The target is a cupin domain-containing protein from an unclassified Streptomyces, and the sequence used here may be only one domain of it. The modelled binding site consists of a short, partly acidic stretch of strand and loop, a neighbouring loop, and a proline-rich segment toward the C-terminus.

Target sequence: MLSAEATAGLQAELLATGKIRNGLSITATGPTEITYRRVSLQPSGFTGWHYHPGPVAVVVKSGVLTRMFCDGSSEVSGPGESIIEPAGPEHVHAGCNRGDVPVVLYMVYFIPHGAEHAVATEVPPIWQPSGIPAPTGLETAA

The binder is a nanobody, numbered sequentially along its chain, that starts as: DVQLQESGGGLVQAGGSLRLSCAASGSISSMVSVGWWRQAPGKEREFVARITSEGRINLADSVKGRFTISIDSAENTLALQMNRLKPEDTAVYYCFALRFDVYWGQGTQVTVSS

In silico complex, binder last:
Amino acid sequence: MLSAEATAGLQAELLATGKIRNGLSITATGPTEITYRRVSLQPSGFTGWHYHPGPVAVVVKSGVLTRMFCDGSSEVSGPGESIIEPAGPEHVHAGCNRGDVPVVLYMVYFIPHGAEHAVATEVPPIWQPSGIPAPTGLETAA
Amino acid sequence: DVQLQESGGGLVQAGGSLRLSCAASGSISSMVSVGWWRQAPGKEREFVARITSEGRINLADSVKGRFTISIDSAENTLALQMNRLKPEDTAVYYCFALRFDVYWGQGTQVTVSS
């Protein structure tokens, strides 16, 4: 904590803090926009399936976020946890709030200049009710 | 296109162990994730385990503490170590790899007798 005399005219507000267990590497190779966003996802809320054209860092401030991936897996993240969402169309995911309180996220986007923050996609086949394209008998549980 | 081939299935008594392997024609380390699903007779398919290119591992609650997923980069293979097997683990086990689409193996039968 800085002394008041050493920081005269400085005001600061802590928005969120989160931990990342596996280290962090973020790379941007060209003109990039850095955007900060506070996102609130109400109970039963759903982000839609999407990917980001650049990496996104997420801190879960409150609530419990469930994220779903193209391989049918899910991850659950609670307050104080952090997430790095990789860039690119191969990283399609969605988020939902299966809890009974709002999920509040603090997000930092590192997006190529002029690109969208999120690109909406189709529902991945493994999550579709019409079944999963597999060699033998594997079907979507919708 | 990535071709996947499972091996290591078979018959085992309850409480026993099996190790499944999945060989891939493309580099496993370049995939977004690789993992396993299973389907028991007359039941819907069930997620078992996956590992991402960043090393994050997710296991189904029904197998946590009993199953371990790993990658052998030198052999370009995915493994599923299954310990303390139960009759409920009887299923065809499918290897998968994700990039833009999901690629599936043909499956290997695991049968756990009581």

Every structure and outcome described here reflects how a prediction model sees the interface, and none comes from a laboratory measurement.

In the starting design, binder residues Ser33, Trp37, Arg50 and Phe96 gather around target Asp71, while Arg50 and Arg56 of CDR2 pair with target Glu75. The binder's Val32 and Phe100 meet the target loop from Pro89 to His91, and its framework residues Arg45 and Trp104 reach target Ile126 and Ile132. Each trial edits the binder and is compared with the best design so far.

Trial 1 combines Met31→Leu in CDR1 with Phe100→Leu in CDR3, and the predicted effect is positive. Position 31 makes no lasting contact with the target in either form. Leu100 rests against target Pro89 and Glu90 as the phenylalanine did, and binder Trp104 gains a contact with target Pro133. A smaller side chain may sit more easily on this loop, although the gain cannot be assigned to either edit. Both are carried forward.

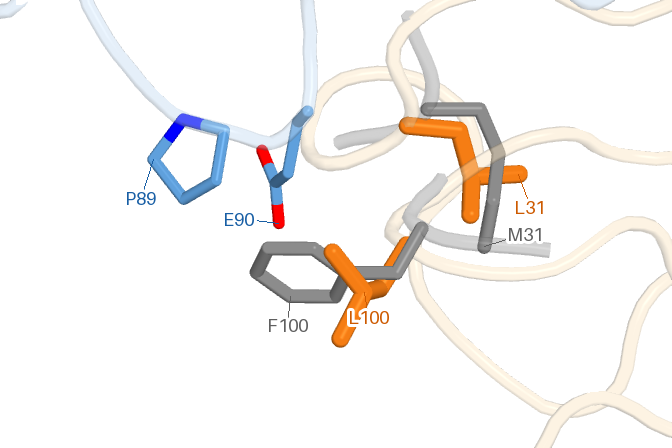
Phe100→Leu and Met31→Leu are shown with target Pro89 and Glu90, with old side chains in gray, new ones in orange and target residues in blue. Each close-up shows one of several predicted models, with close polar atoms joined by dashes; a bond that most other predictions lack is treated as absent in the text.

In trial 2, Arg50→Tyr and Arg99→Phe give a much lower predicted affinity. Arg50 forms salt bridges with target Asp71 and Glu75 and a hydrogen bond with Ser73, whereas Arg99 only grazes target Glu90. The variant cannot be placed reliably on the target. Tyrosine lacks the charge to pair with the carboxylates, which is a plausible cause, but the edits are not separated. Neither is kept.

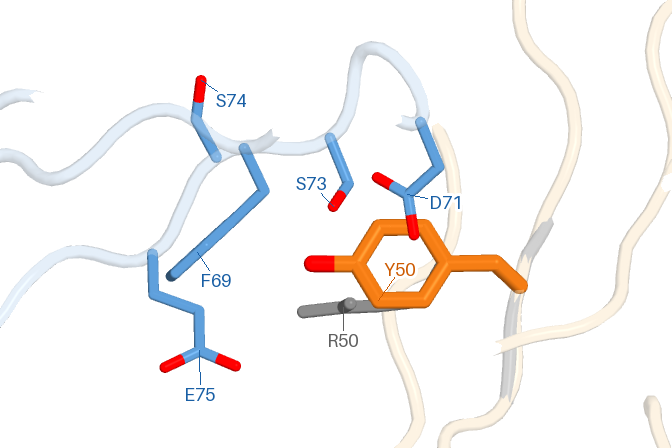
Arg50→Tyr is laid onto the earlier design's pose beside target Asp71, Ser73 and Glu75.

Trial 3 makes the single edit Leu100→Tyr, which is computed to be unfavorable. Tyrosine lies against the same target residues, Pro89 and Glu90, so the contacts do not explain the difference. Its larger, more rigid ring may fit less well, and leucine stays.

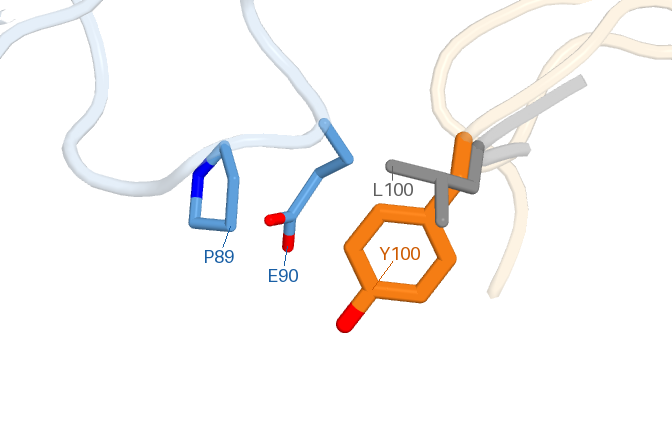
Leu100→Tyr is shown against target Pro89 and Glu90.

With Val32→Tyr and Arg56→Asn in trial 4, predicted affinity decreases sharply. Val32 nestles against target Glu90 and His91, and Arg56 forms a salt bridge with target Glu75. No dependable arrangement emerges for the variant. Crowding by the tyrosine and loss of the charge pair could each contribute, and both edits are discarded.

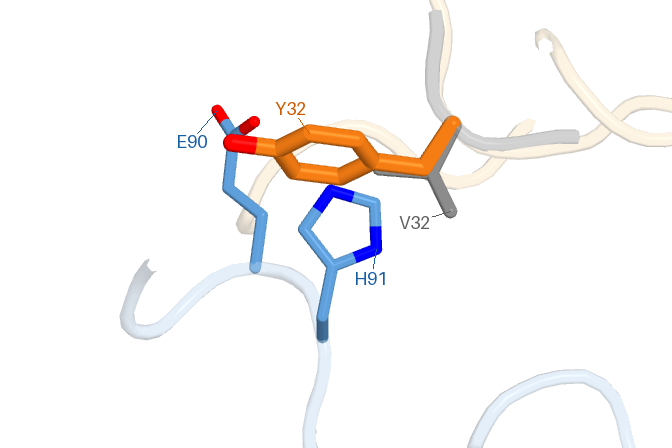
Val32→Tyr is superimposed on the earlier design's pose near target Glu90 and His91.

Trial 5 tests Arg56→Ser alone, and the edit is predicted to impair binding severely. The arginine lies along target Glu75 and pairs with its carboxylate, while serine only brushes target Asn22 and Glu75. Because nothing else is edited, the loss can be traced to this position, probably to the missing reach and positive charge. Arg56 is retained.

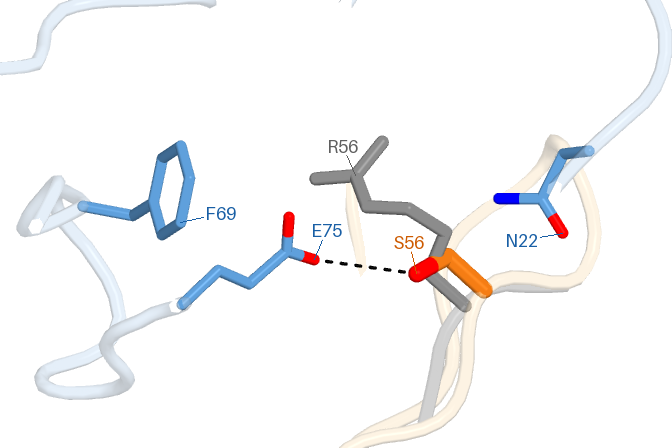
Arg56→Ser appears with target Asn22, Phe69 and Glu75.

For Arg56→Leu, in trial 6, the predicted effect is strongly negative. Leucine offers a nonpolar surface but cannot form the salt bridge to target Glu75, and the binder's placement becomes uncertain. Together with the serine result, this suggests that hydrophobic bulk is no substitute for a long, charged side chain here. The edit is dropped.

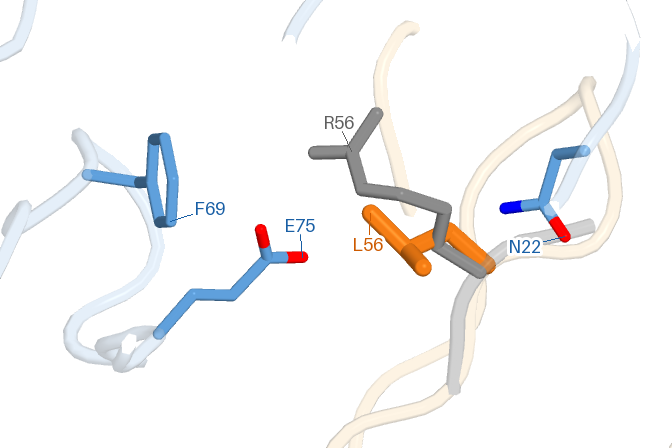
Arg56→Leu is drawn beside target Asn22, Phe69 and Glu75.

Trial 7 pairs Glu54→Met with Phe96→Trp and is computed to be highly unfavorable. Glu54 has only a glancing contact with target Pro86, while Phe96 sits against target Asp71. The variant's complex is too uncertain to read contacts from. The larger indole may disturb the residues gathered around Asp71, though an effect of the methionine cannot be excluded. Neither edit is adopted.

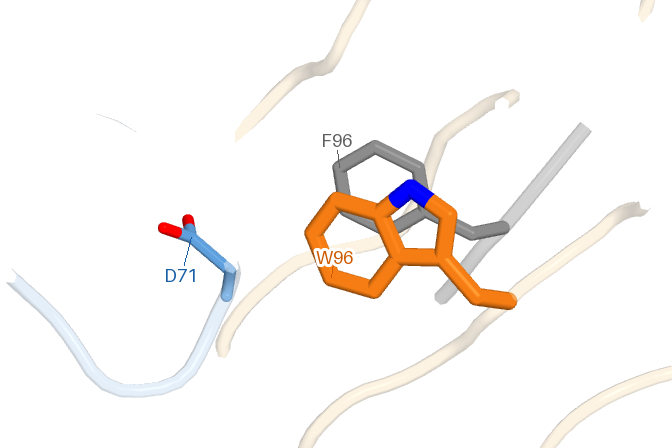
Phe96→Trp is shown next to target Asp71.

In trial 8 the edit is Leu98→Met, and predicted affinity is far lower. Leu98 leans on target Cys70, and with methionine the model finds no convincing way to seat the binder. Both side chains are hydrophobic and similar in size, so the branched shape of leucine may be what matters. Leu98 remains.

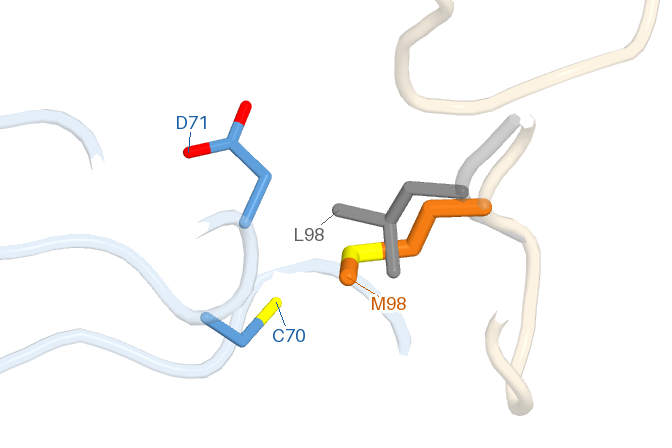
Leu98→Met appears alongside target Cys70 and Asp71.

Trial 9 introduces Val32→Ala and Arg50→Leu, which together are predicted to impair binding greatly. Alanine shortens the side chain that meets target Glu90 and His91, and leucine cannot reproduce the polar bonds of Arg50 to target Asp71, Ser73 and Glu75. Either loss could explain why no reliable complex is obtained, and both edits are set aside.

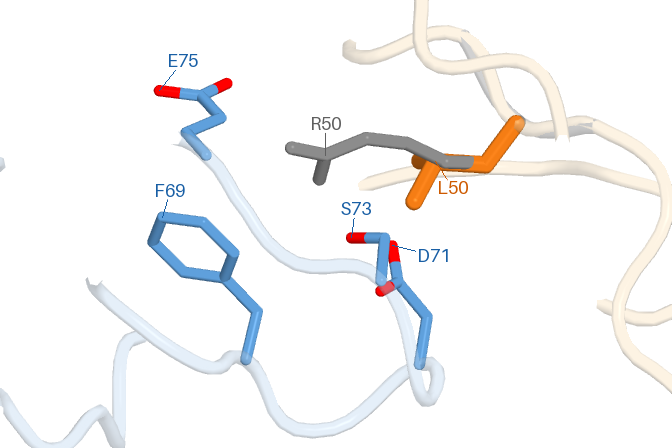
Arg50→Leu is overlaid on the earlier design's pose with target Phe69, Asp71, Ser73 and Glu75.

Arg56→Gln and Leu100→Phe, in trial 10, have a large negative predicted effect. The binder's position is unresolved. Glutamine is polar but neutral and cannot keep the salt bridge to target Glu75. Phenylalanine was accommodated against target Pro89 and Glu90 in the starting design, so suspicion falls mainly on position 56, although this trial does not isolate it. The best design so far is unchanged.

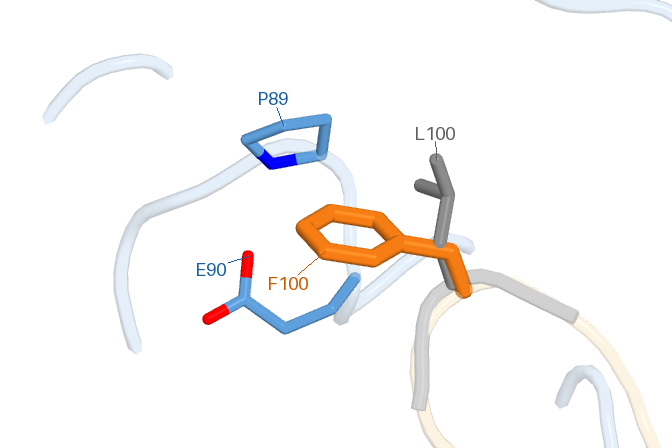
Leu100→Phe is drawn with target Pro89 and Glu90.

Trial 11 makes the edit Asn58→Val in CDR2, and predicted affinity increases. Asparagine forms a hydrogen bond to the backbone of target Ser74, whereas valine only skims target Ser73, Ser74 and Glu75. These contacts do not account for the gain. One possibility is that valine, which generally favors extended backbone conformations, steadies this part of the binder. Val58 is carried forward.

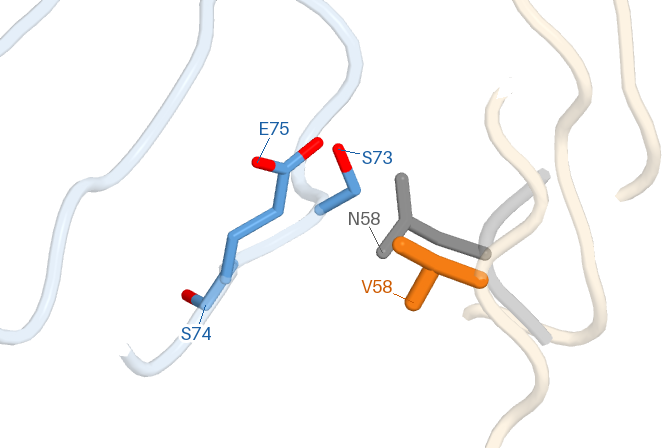
Asn58→Val is shown beside target Ser73, Ser74 and Glu75.

In trial 12, Leu31→Phe and Val102→Met are predicted to improve binding. Position 31 still has no persistent partner on the target. Val102 scarcely reaches target Cys70, but the longer methionine settles against target Asp71. The binder also shifts, and its Arg45 now lies against target Ile126 and hydrogen-bonds to that residue's backbone. The added reach of methionine is a reasonable explanation, though Phe31 could act indirectly. Both edits join the best design so far.

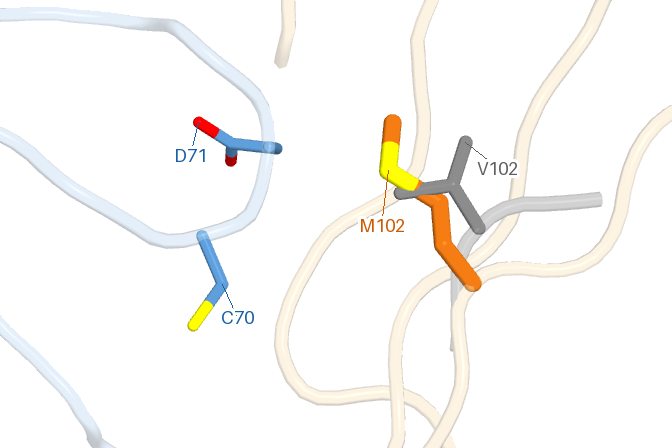
Val102→Met appears with target Cys70 and Asp71.

Trial 13 applies Val58→Asn and Leu100→Tyr, and predicted affinity is lower. In the shifted complex Val58 rests on target Ser73 and Glu75, and asparagine keeps only the Glu75 contact. Tyr100 meets target Pro89 and Glu90 as leucine does, while binder Arg45 loses its packing against target Ile126. The result agrees with trials 3 and 11, so both edits may contribute, and neither is kept.

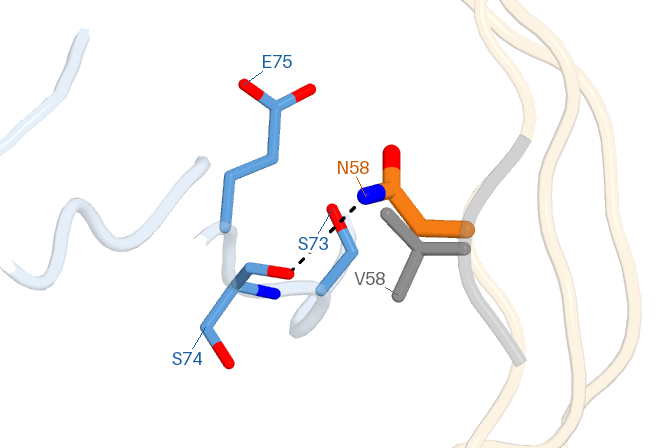
Val58→Asn is drawn next to target Ser73, Ser74 and Glu75.

The combination of Arg50→Ile and Leu100→Phe in trial 14 is computed to be very unfavorable. Isoleucine can supply neither the salt bridges to target Asp71 and Glu75 nor the hydrogen bond to Ser73, and phenylalanine adds bulk beside target Pro89 and Glu90. The variant has no trustworthy placement and is rejected. As in trials 2 and 9, loss of Arg50 is the likely cause, but a second edit accompanies it.

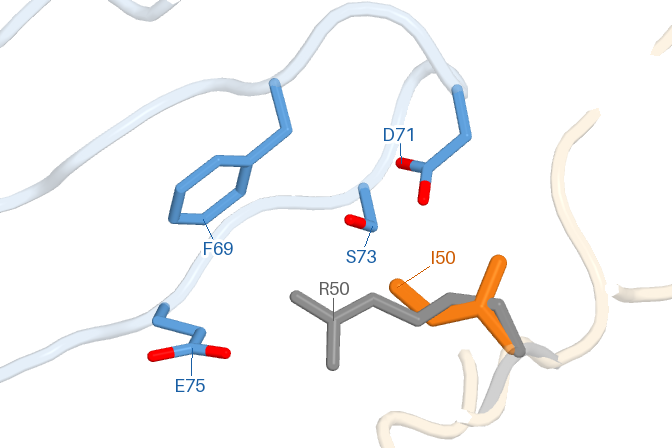
Arg50→Ile is placed on the earlier design's pose near target Asp71, Ser73 and Glu75.

Trial 15 brings in Phe96→Arg and Asp101→Val, and predicted affinity decreases steeply. Phe96 abuts target Asp71, while Asp101 has no stable contact across the interface. Arginine might seem a natural partner for Asp71, yet the model cannot settle on a complex. That carboxylate is already engaged by binder Ser33 and Arg50, so the ring may be more useful than another charge. Alternatively, the valine may alter the shape of CDR3. Both edits are dropped.

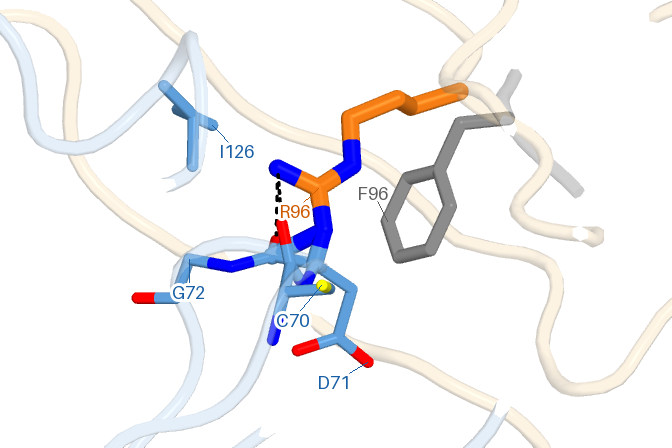
Phe96→Arg is shown among target Cys70, Asp71, Gly72 and Ile126.

In trial 16, Leu100→Ile and Met102→Val have a negative predicted effect. Isoleucine keeps the contact with target Glu90 but loses Pro89, and valine withdraws from target Asp71 to a faint contact with Cys70. Packing is also lost between binder Arg45 and target Ile126, and between binder Val58 and target Glu75. The interface appears to loosen, though neither edit can be singled out, and neither is retained.

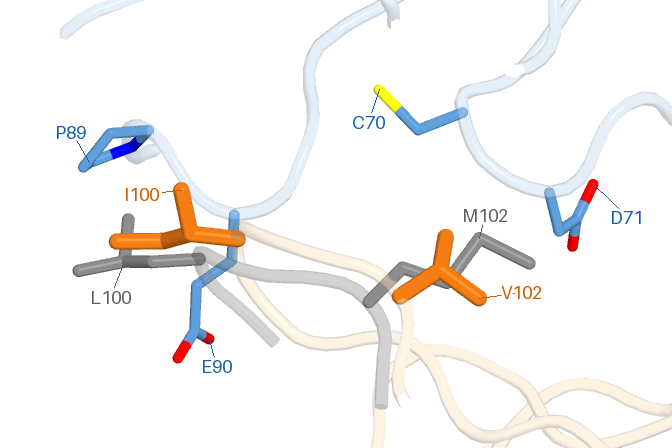
Leu100→Ile and Met102→Val appear with target Cys70, Asp71, Pro89 and Glu90.

The best design overall comes from trial 12. It carries Met31→Phe, Asn58→Val, Phe100→Leu and Val102→Met relative to the start, its predicted affinity is much higher, and its interface is modelled with confidence.

Final sequence: DVQLQESGGGLVQAGGSLRLSCAASGSISSFVSVGWWRQAPGKEREFVARITSEGRIVLADSVKGRFTISIDSAENTLALQMNRLKPEDTAVYYCFALRLDMYWGQGTQVTVSS

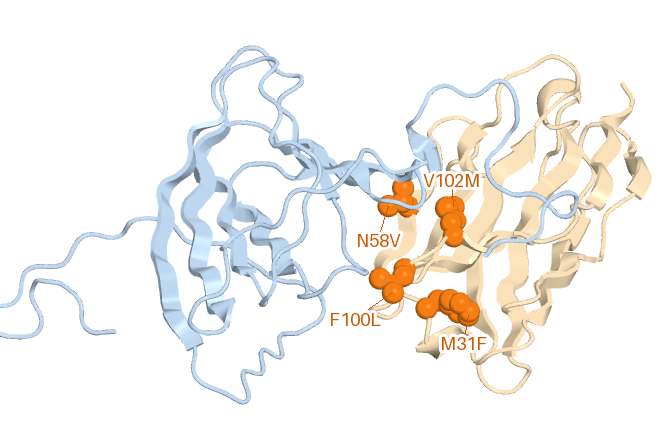
The whole final complex shows the target in pale blue and the binder in pale orange, with side chains that differ from the start as orange spheres.

Against this target, the predictions favor a binder that meets Asp71 and Glu75 with long, positively charged side chains. Binder Arg50 bridges both carboxylates, and Arg56 pairs with Glu75 despite lying near the like charge of target Arg67. Single edits support the need for Arg56, whereas the case for Arg50 rests on paired edits. Binder Ser33 and Trp37 add hydrogen bonds to target Asp71, Phe47 covers target Gly72 and Ser73, and Arg45 and Trp104 hold the segment around target Ile126, although none of these positions is varied.

Around this polar centre, the predictions favor nonpolar binder side chains of particular shapes: valine at 58, leucine at 98 and 100 and, on the less direct evidence of paired edits, valine at 32, phenylalanine at 96 and methionine at 102. They argue against neutral replacements for either arginine of CDR2, against tyrosine at 100 and, more tentatively, against added bulk at 32 or 96. Even an exchange as conservative as Leu98→Met can carry a large predicted cost.